The surface this antibody Fv covers is a patch of helices and connecting loops, mixing exposed hydrophobic side chains with acidic ones. It belongs to a carrier domain-containing protein from Streptosporangiales.

The target sequence: MTAVPDPGPHADLRRWLIERVAVYLRRPPAEIDPTVKLRAYGLDSIHALSLCVDVEEAVGLLVEPTLAWDHPTIDDIAAHLADLLSGDRTGQGPADTD

The starting Fv: VH: QVQLQESGPGLVKPSETLSLTCTVSGFDMIDYGLHWVRQAPGKGLEWLGVILGDDLPYYNTPFTSRLTISVDTSKNQFSLKLSSVTAADTAVYYCARTNPAAFDHWGQGTLVTVSS VL: EIVLTQSPDFQSVTPKEKVTITCRASQSVGSSLHWYQQKPDQSPKLLIKHASTLESGIPSRFSGSGSGTDFTLTINSLEAEDAATYYCQQSLGVPRTFGQGTKLEIK

This is the structural model for those sequences.
């Protein structure tokens, strides 16, 4: 329960997602292929919503309930999260003017 | 080959329920977001809602009290019911799917006119 | 709700010219923005997905760019068949939203 993705390279996000999905499916992480659709492993809608919650808690990004459909593989989700993290810098405010 | 086809009545009376069906083929419905989008004559595209995994619908805010989207996987169909219609609901109605997040396939659209 | 504002609302263009259409989002959508072409009496057709990825079967004169809040669809060397209405659409948020559309006509 202490695995938190490093927002750096996609490899860290990918590894964290593999481990989370392995928990939901009750499978070893080595059996989880990040290029295979999560629905093909039988990930149900409750698992998909739990993933959204876990991502929000771990990464600090709000994600929509459509996440696992819009981004159906672990690689797709990792790329999406990396895209959002590169454009969304927490604590960054506009410079004061005037 | 992925196909979506809308069907249903083209004329609906005010205050009644608009009911449409989308018949799909070439893909497993559970694996995709299945959406309804409409377009009033001469106007832009308006997203109505989606159903996920046959049991998880999300509706655009103005429609939450009137709209139901449901799936019948045994018939390869998902449907739209819009209650209490008015002339403002006159539009071409499209079903569409996302893959993965863009609408890569659309039905041909069906015009529904709300008129006395 | 994420509002998408396109510019211009319509444009009359000469064949072979470069055409640029913009889409501005009310908040960052990352690369979760897509472009569609709609000809009269037809369904929308996907052109560009994920800001810049050309959909299979779409001519290479179409391209997309941008991320975050500012996006551009470019038609390099317009052809007569490109007369249509163009829409941007974001897939970051629920509800999904479309821009108001940009109508291109041939001069």
């Amino acid at each position: 329960m202490t695995a938190v993705p490093d927002p750096g390279p996609h490899a860290d996000l990918r590894r964290w997602l593999i481990e989370r999905v392995a928990v939901y499916l009750r499978r070893p992480p080595a059996e989880i292929d990040p290029t295979v659709k999560l629905r093909a492993y039988g990930l149900d809608s409750i698992h998909a919503l739990s993933l959204c919650v876990d991502v929000e808690e771990a990464v600090g990004l709000l994600v929509e309930p459509t996440l696992a459909w819009d981004h159906p593989t672990i690689d797709d989700i990792a790329a999406h999260l990396a895209d959002l993290l590169s454009g969304d810098r927490t604590g960054q405010g506009p410079a004061d003017t005037d | 080959q992925v196909q979506l086809q809308e069907s249903g009545p083209g004329l609906v009376k005010p205050s009644e329920t608009l009911s449409l069906t989308c018949t799909v083929s070439g893909f497993d419905m559970i694996d995709y977001g299945l959406h309804w989008v409409r377009q009033a004559p001469g106007k832009g595209l308006e997203w109505l809602g989606v159903i996920l995994g046959d049991d998880l619908p999300y509706y655009n805010t103005p429609f939450t009290s009137r709209l139901t989207i449901s799936v019948d996987t045994s018939k390869n169909q998902f449907s739209l019911k819009l209650s209490s219609v008015t002339a403002a609901d006159t539009a071409v109605y499209y079903c569409a799917r996302t893959n993965p997040a863009a609408f890569d396939h659309w039905g041909q659209g069906t015009l529904v006119t709300v008129s006395s | 709700e994420i509002v998408l504002t396109q510019s211009p609302d319509f444009q009359s263009v000469t064949p072979k010219e470069k055409v640029t259409i913009t889409c501005r989002a009310s908040q960052s959508v990352g690369s979760s923005l897509h472009w569609y072409q709609q000809k009269p009496d037809q369904s929308p057709k996907l052109l560009i997905k994920h800001a810049s990825t050309l959909e299979s079967g779409i001519p290479s004169r179409f391209s997309g760019s941008g991320s975050g809040t500012d996006f551009t669809l470019t038609i390099n060397s317009l052809e007569a068949e490109d007369a249509a209405t163009y829409y941007c659409q974001q897939s970051l948020g629920v509800p999904r939203t479309f821009g108001q559309g940009t109508k291109l006509e041939i001069k």

Residues are numbered sequentially along each chain, without an antibody numbering scheme, and binder residues are marked heavy or light. All structures here are computed, and the effect of each substitution is inferred from those predictions rather than measured.

In the starting model, the heavy chain lies across target S45, L49 and the stretch from P65 to P72. The light chain reaches target E64, T66 and D70, along with the helix carrying D83 and L84. Each trial alters the best design so far, the parent, and is judged against it.

Light S32Y replaces a CDR-L1 serine that only grazes target H80. Predicted stability is about the same, and the serine stays. The tyrosine lies against target H71, but the pose shifts: heavy I30 gains packing with target R39, while light S31 loses its backbone hydrogen bond to target D83 and light L92 leaves target L84. The gains and losses seem to cancel.

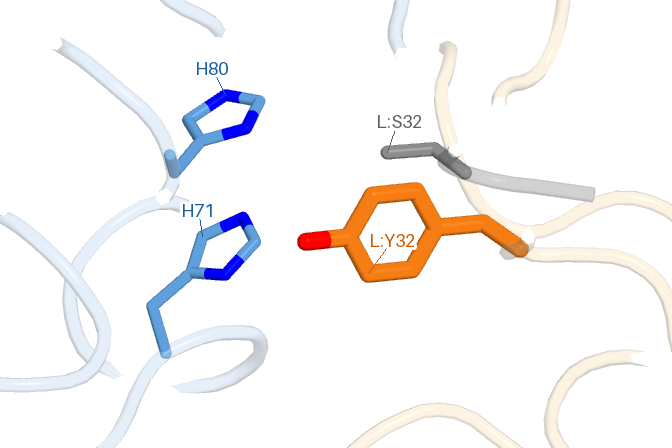
Light S32Y is shown with the old side chain in gray, the new one in orange, and target H71 and H80 in blue. The close-ups each come from a single predicted structure, whose polar contacts are dashed; only those that persist from model to model count as bonds in the text.

In CDR-H1, heavy Y32I removes a ring in glancing contact with target K37 and W69. The complex is predicted to be about as stable as before, so the parent stands. Isoleucine just reaches target W69, and the ring was probably contributing little.

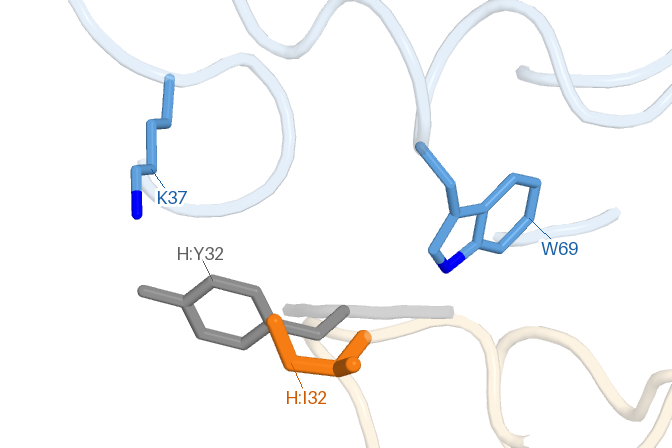
Heavy Y32I is shown with target K37 and W69.

Heavy L52F enlarges a CDR-H2 leucine resting on target T66 and W69. The predicted effect is neutral, and leucine is retained. Phenylalanine keeps both partners in a shifted pose, where heavy Y58 gains target T66, heavy L56 loses target L49, and heavy I30 loses its backbone hydrogen bond to target W69. The extra bulk is apparently accommodated by trading contacts.

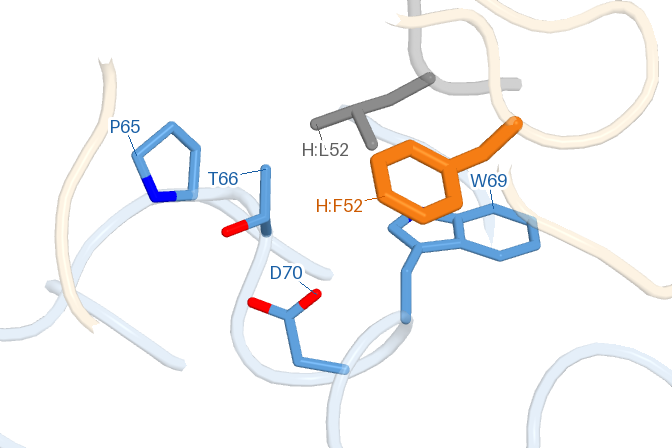
Heavy L52F is shown with target P65, T66, W69 and D70.

Light R96F exchanges the CDR-L3 arginine that hydrogen-bonds to target T66 and forms a salt bridge with target D70. This is predicted to destabilize the complex severely and is rejected. The variant cannot be placed reliably, so there are no new contacts to read. A phenyl ring supplies neither a charge nor a hydrogen-bond donor, which suggests that those polar interactions anchor the interface.

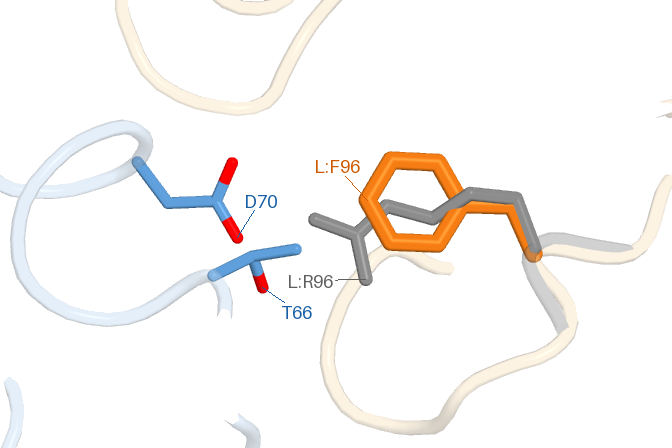
Light R96F, laid onto the parent's pose, is shown with target T66 and D70.

In the same loop, light G93R puts a long, charged side chain where glycine only skims target E64. The substitution is predicted to stabilize the complex, and this variant becomes the parent. The arginine hydrogen-bonds to the backbone of target L62 and lies along target L62 and E64. Its reach probably lets it engage more of this loop, and a positive charge suits the acidic surroundings.

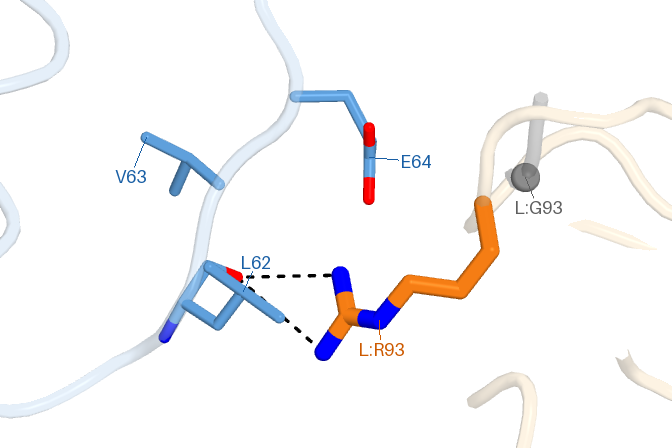
Light G93R is shown with target L62, V63 and E64.

Heavy D55K reverses the charge of a CDR-H2 aspartate that, in this parent, hydrogen-bonds to target S45. A large destabilization is predicted, so the aspartate stays. No trustworthy arrangement of the complex emerges. Lysine is longer and its charged tip cannot accept a hydrogen bond, so it plausibly fails to replace the carboxylate against this helix.

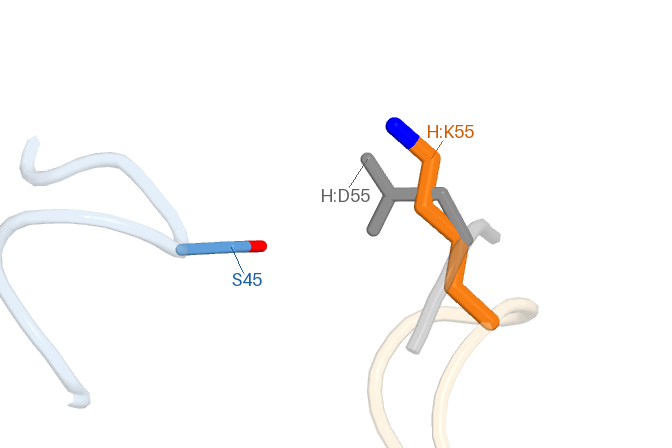
Heavy D55K is shown with target S45.

Heavy V50S swaps a CDR-H2 valine, in marginal contact with target T66, for a smaller polar residue. It is predicted to destabilize the complex greatly and is dropped. The variant's placement is too uncertain to interpret, and so slight a contact does not explain the loss. The valine may support the neighboring loops through hydrophobic packing within the Fv.

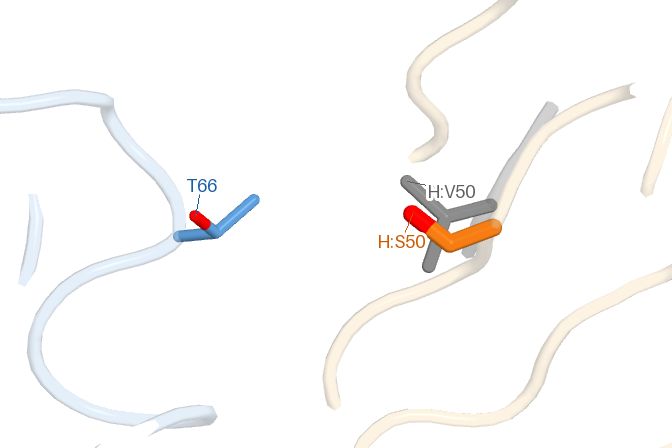
Heavy V50S is shown with target T66.

In CDR-H3, heavy P100G removes a proline that sits against target P72 in the parent. The change is predicted to stabilize the complex and is carried forward with light G93R. Glycine gives up that packing and merely brushes target D70, so its own contacts do not account for the gain. A freer backbone may let the loop settle more comfortably against the target.

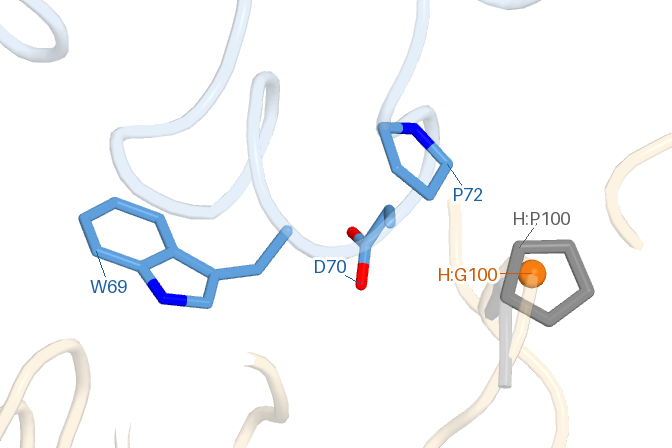
Heavy P100G is shown with target W69, D70 and P72.

Heavy G53P makes the opposite exchange in CDR-H2, at a glycine just within reach of target R39, S45 and W69. Here the prediction is a destabilized complex, and glycine is kept. Proline packs against target W69, and heavy D54 gains a salt bridge to target R39 and a hydrogen bond to the backbone of target S45. However, the hydrogen bonds from heavy I30 to target W69 and from heavy D55 to target S45 disappear. The rigid ring likely reshapes the loop at a cost the new contacts do not repay.

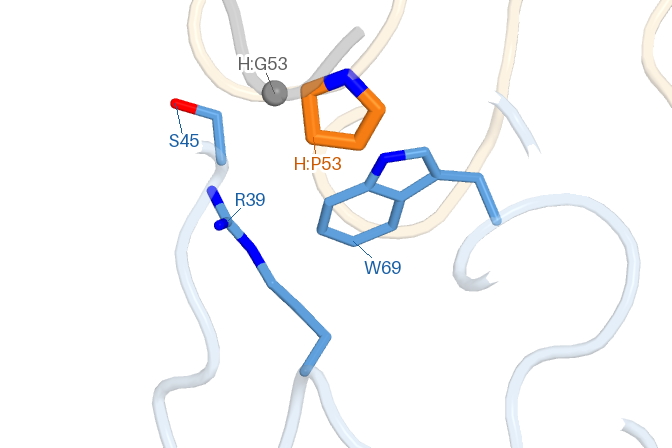
Heavy G53P is shown with target R39, S45 and W69.

Heavy I30V trims a CDR-H1 residue whose backbone now hydrogen-bonds to target R39 and W69. Predicted stability hardly moves, and the parent is unchanged. Valine keeps both bonds and rests against target R39, which also gains a salt bridge from heavy D31. Because the hydrogen bonds use the main chain, either branched side chain probably serves.

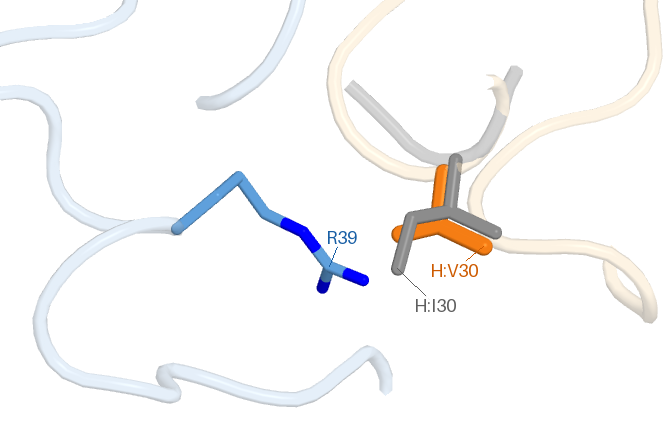
Heavy I30V is shown with target R39.

Next door, heavy D31E lengthens an aspartate that lightly touches target R39 and W69. It is predicted neither to stabilize nor to destabilize the complex appreciably, and is not adopted. Glutamate forms a salt bridge with target K37 and leans on target R39, while light R93 pairs with target E64. Such ion pairs may be too exposed to water to add much.

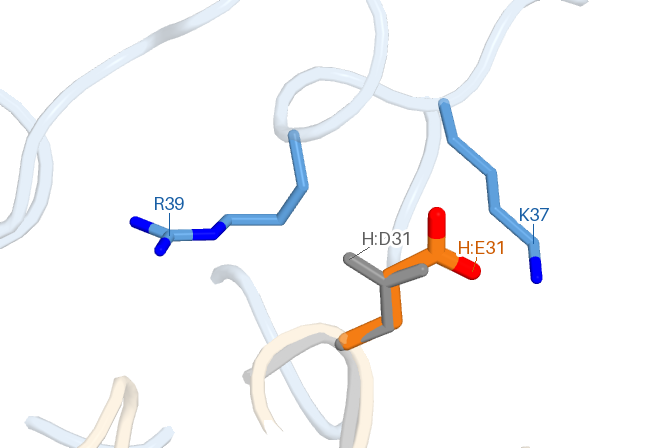
Heavy D31E is shown with target K37 and R39.

Heavy G33S adds a small side chain to a CDR-H1 glycine that grazes target W69. This is predicted to destabilize the complex and is set aside. Serine makes only faint contact with target W69 and D70, while heavy D55 loses its hydrogen bond to target S45 and heavy L56 comes off target L49. Even this little extra volume may displace the neighboring CDR-H2.

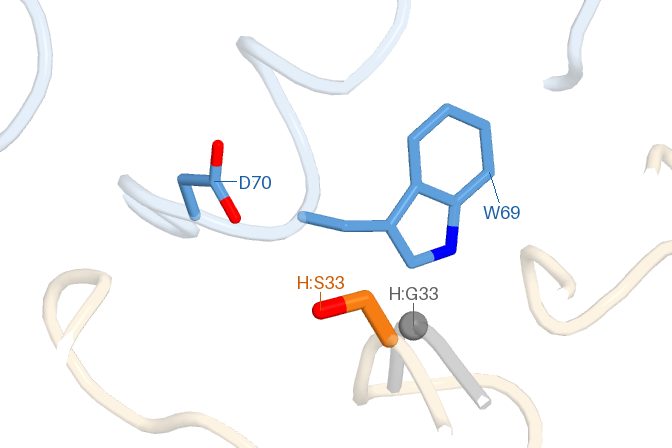
Heavy G33S is shown with target W69 and D70.

Light G30S makes the same substitution in CDR-L1, where glycine skims target D83 and L84. The predicted stability is essentially unaltered, and the parent remains. Serine touches the same residues just as lightly, and a salt bridge appears between light R93 and target E64. This position seems to have room for a hydroxyl but little use for it.

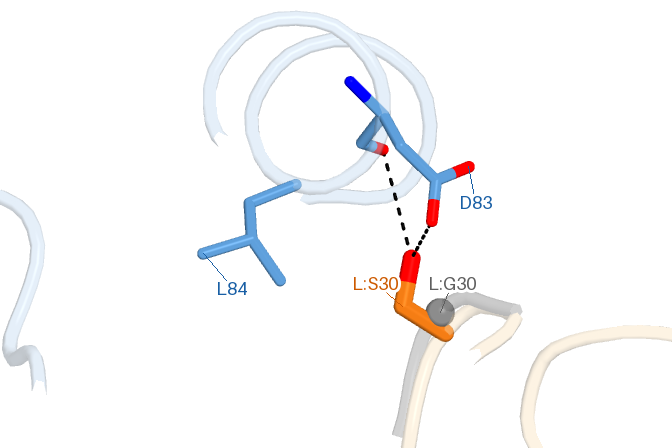
Light G30S is shown with target D83 and L84.

Light V94L extends a CDR-L3 valine that lies against target E64. Leucine is predicted to stabilize the complex and joins the parent. It spans target E64, P65 and T66, and its backbone hydrogen-bonds to target E64. The longer side chain probably fits this loop more closely while allowing the main chain to engage.

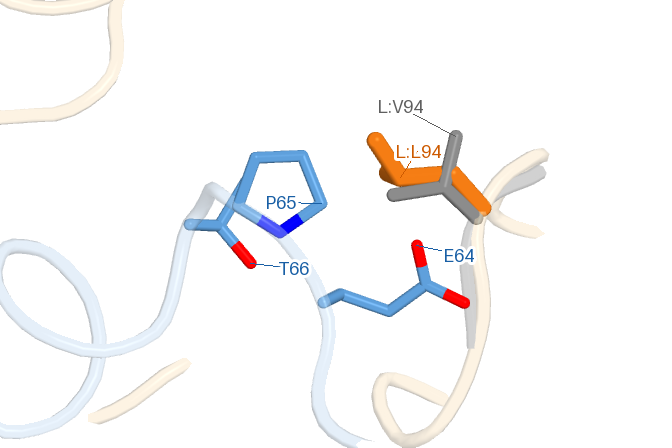
Light V94L is shown with target E64, P65 and T66.

Heavy Y58I replaces the CDR-H2 tyrosine resting on target P65. No clear change in stability is predicted, so tyrosine stays. Isoleucine still covers that proline, although light R93 loses its packing with target E64 and light L94 its packing with target P65. A nonpolar surface appears sufficient here, with or without a ring.

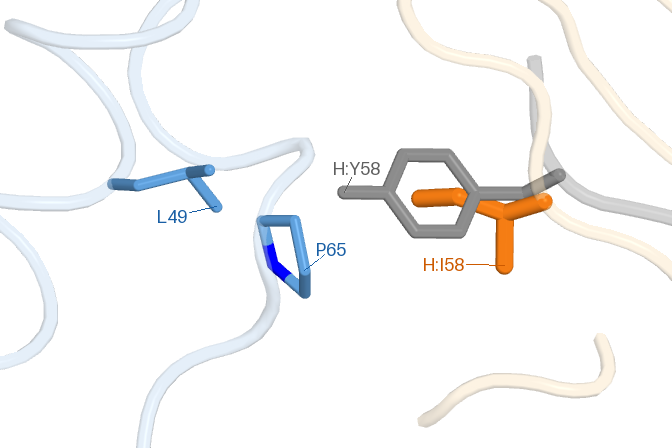
Heavy Y58I is shown with target L49 and P65.

The best design of the series combines heavy P100G with light G93R/V94L. Its complex is predicted to be far more stable than the starting one, though the modelled interface carries only moderate confidence.

Its sequence: VH: QVQLQESGPGLVKPSETLSLTCTVSGFDMIDYGLHWVRQAPGKGLEWLGVILGDDLPYYNTPFTSRLTISVDTSKNQFSLKLSSVTAADTAVYYCARTNGAAFDHWGQGTLVTVSS VL: EIVLTQSPDFQSVTPKEKVTITCRASQSVGSSLHWYQQKPDQSPKLLIKHASTLESGIPSRFSGSGSGTDFTLTINSLEAEDAATYYCQQSLRLPRTFGQGTKLEIK

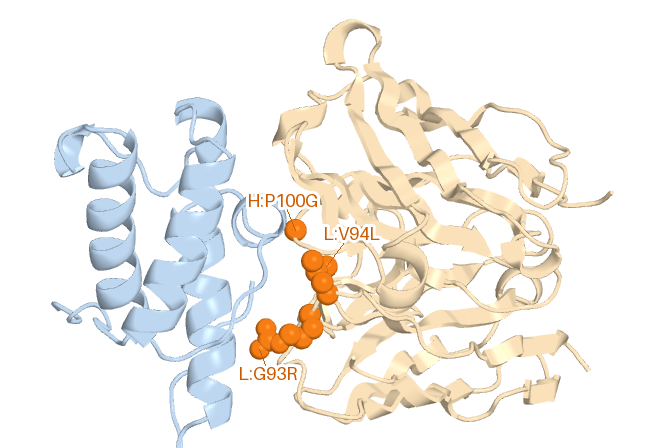
The whole final complex is shown with the target in pale blue, the binder in pale orange, and side chains that differ from the start as orange spheres.

For this target, the predictions favor a CDR-L3 that closely follows the loop from L62 to T66: arginine at light 93, leucine at light 94, and arginine at light 96 to engage target T66 and D70. Light S31 and L92 cover target D83 and L84. Across the interface, the favored design has heavy D55 bonding to target S45, with hydrophobic side chains at heavy 52, 56 and 58 over target W69, L49 and P65, respectively. Glycine is preferred to proline at heavy 100, beside the backbone hydrogen bond from heavy A101 to target D70.

The predictions argue against phenylalanine at light 96, lysine at heavy 55, serine at heavy 50 or 33, and proline at heavy 53. Heavy 30 to 32 and light 30 and 32 tolerate the substitutions tried without benefiting. An added contact or salt bridge does not by itself raise predicted stability, so each is best weighed against what it disturbs elsewhere.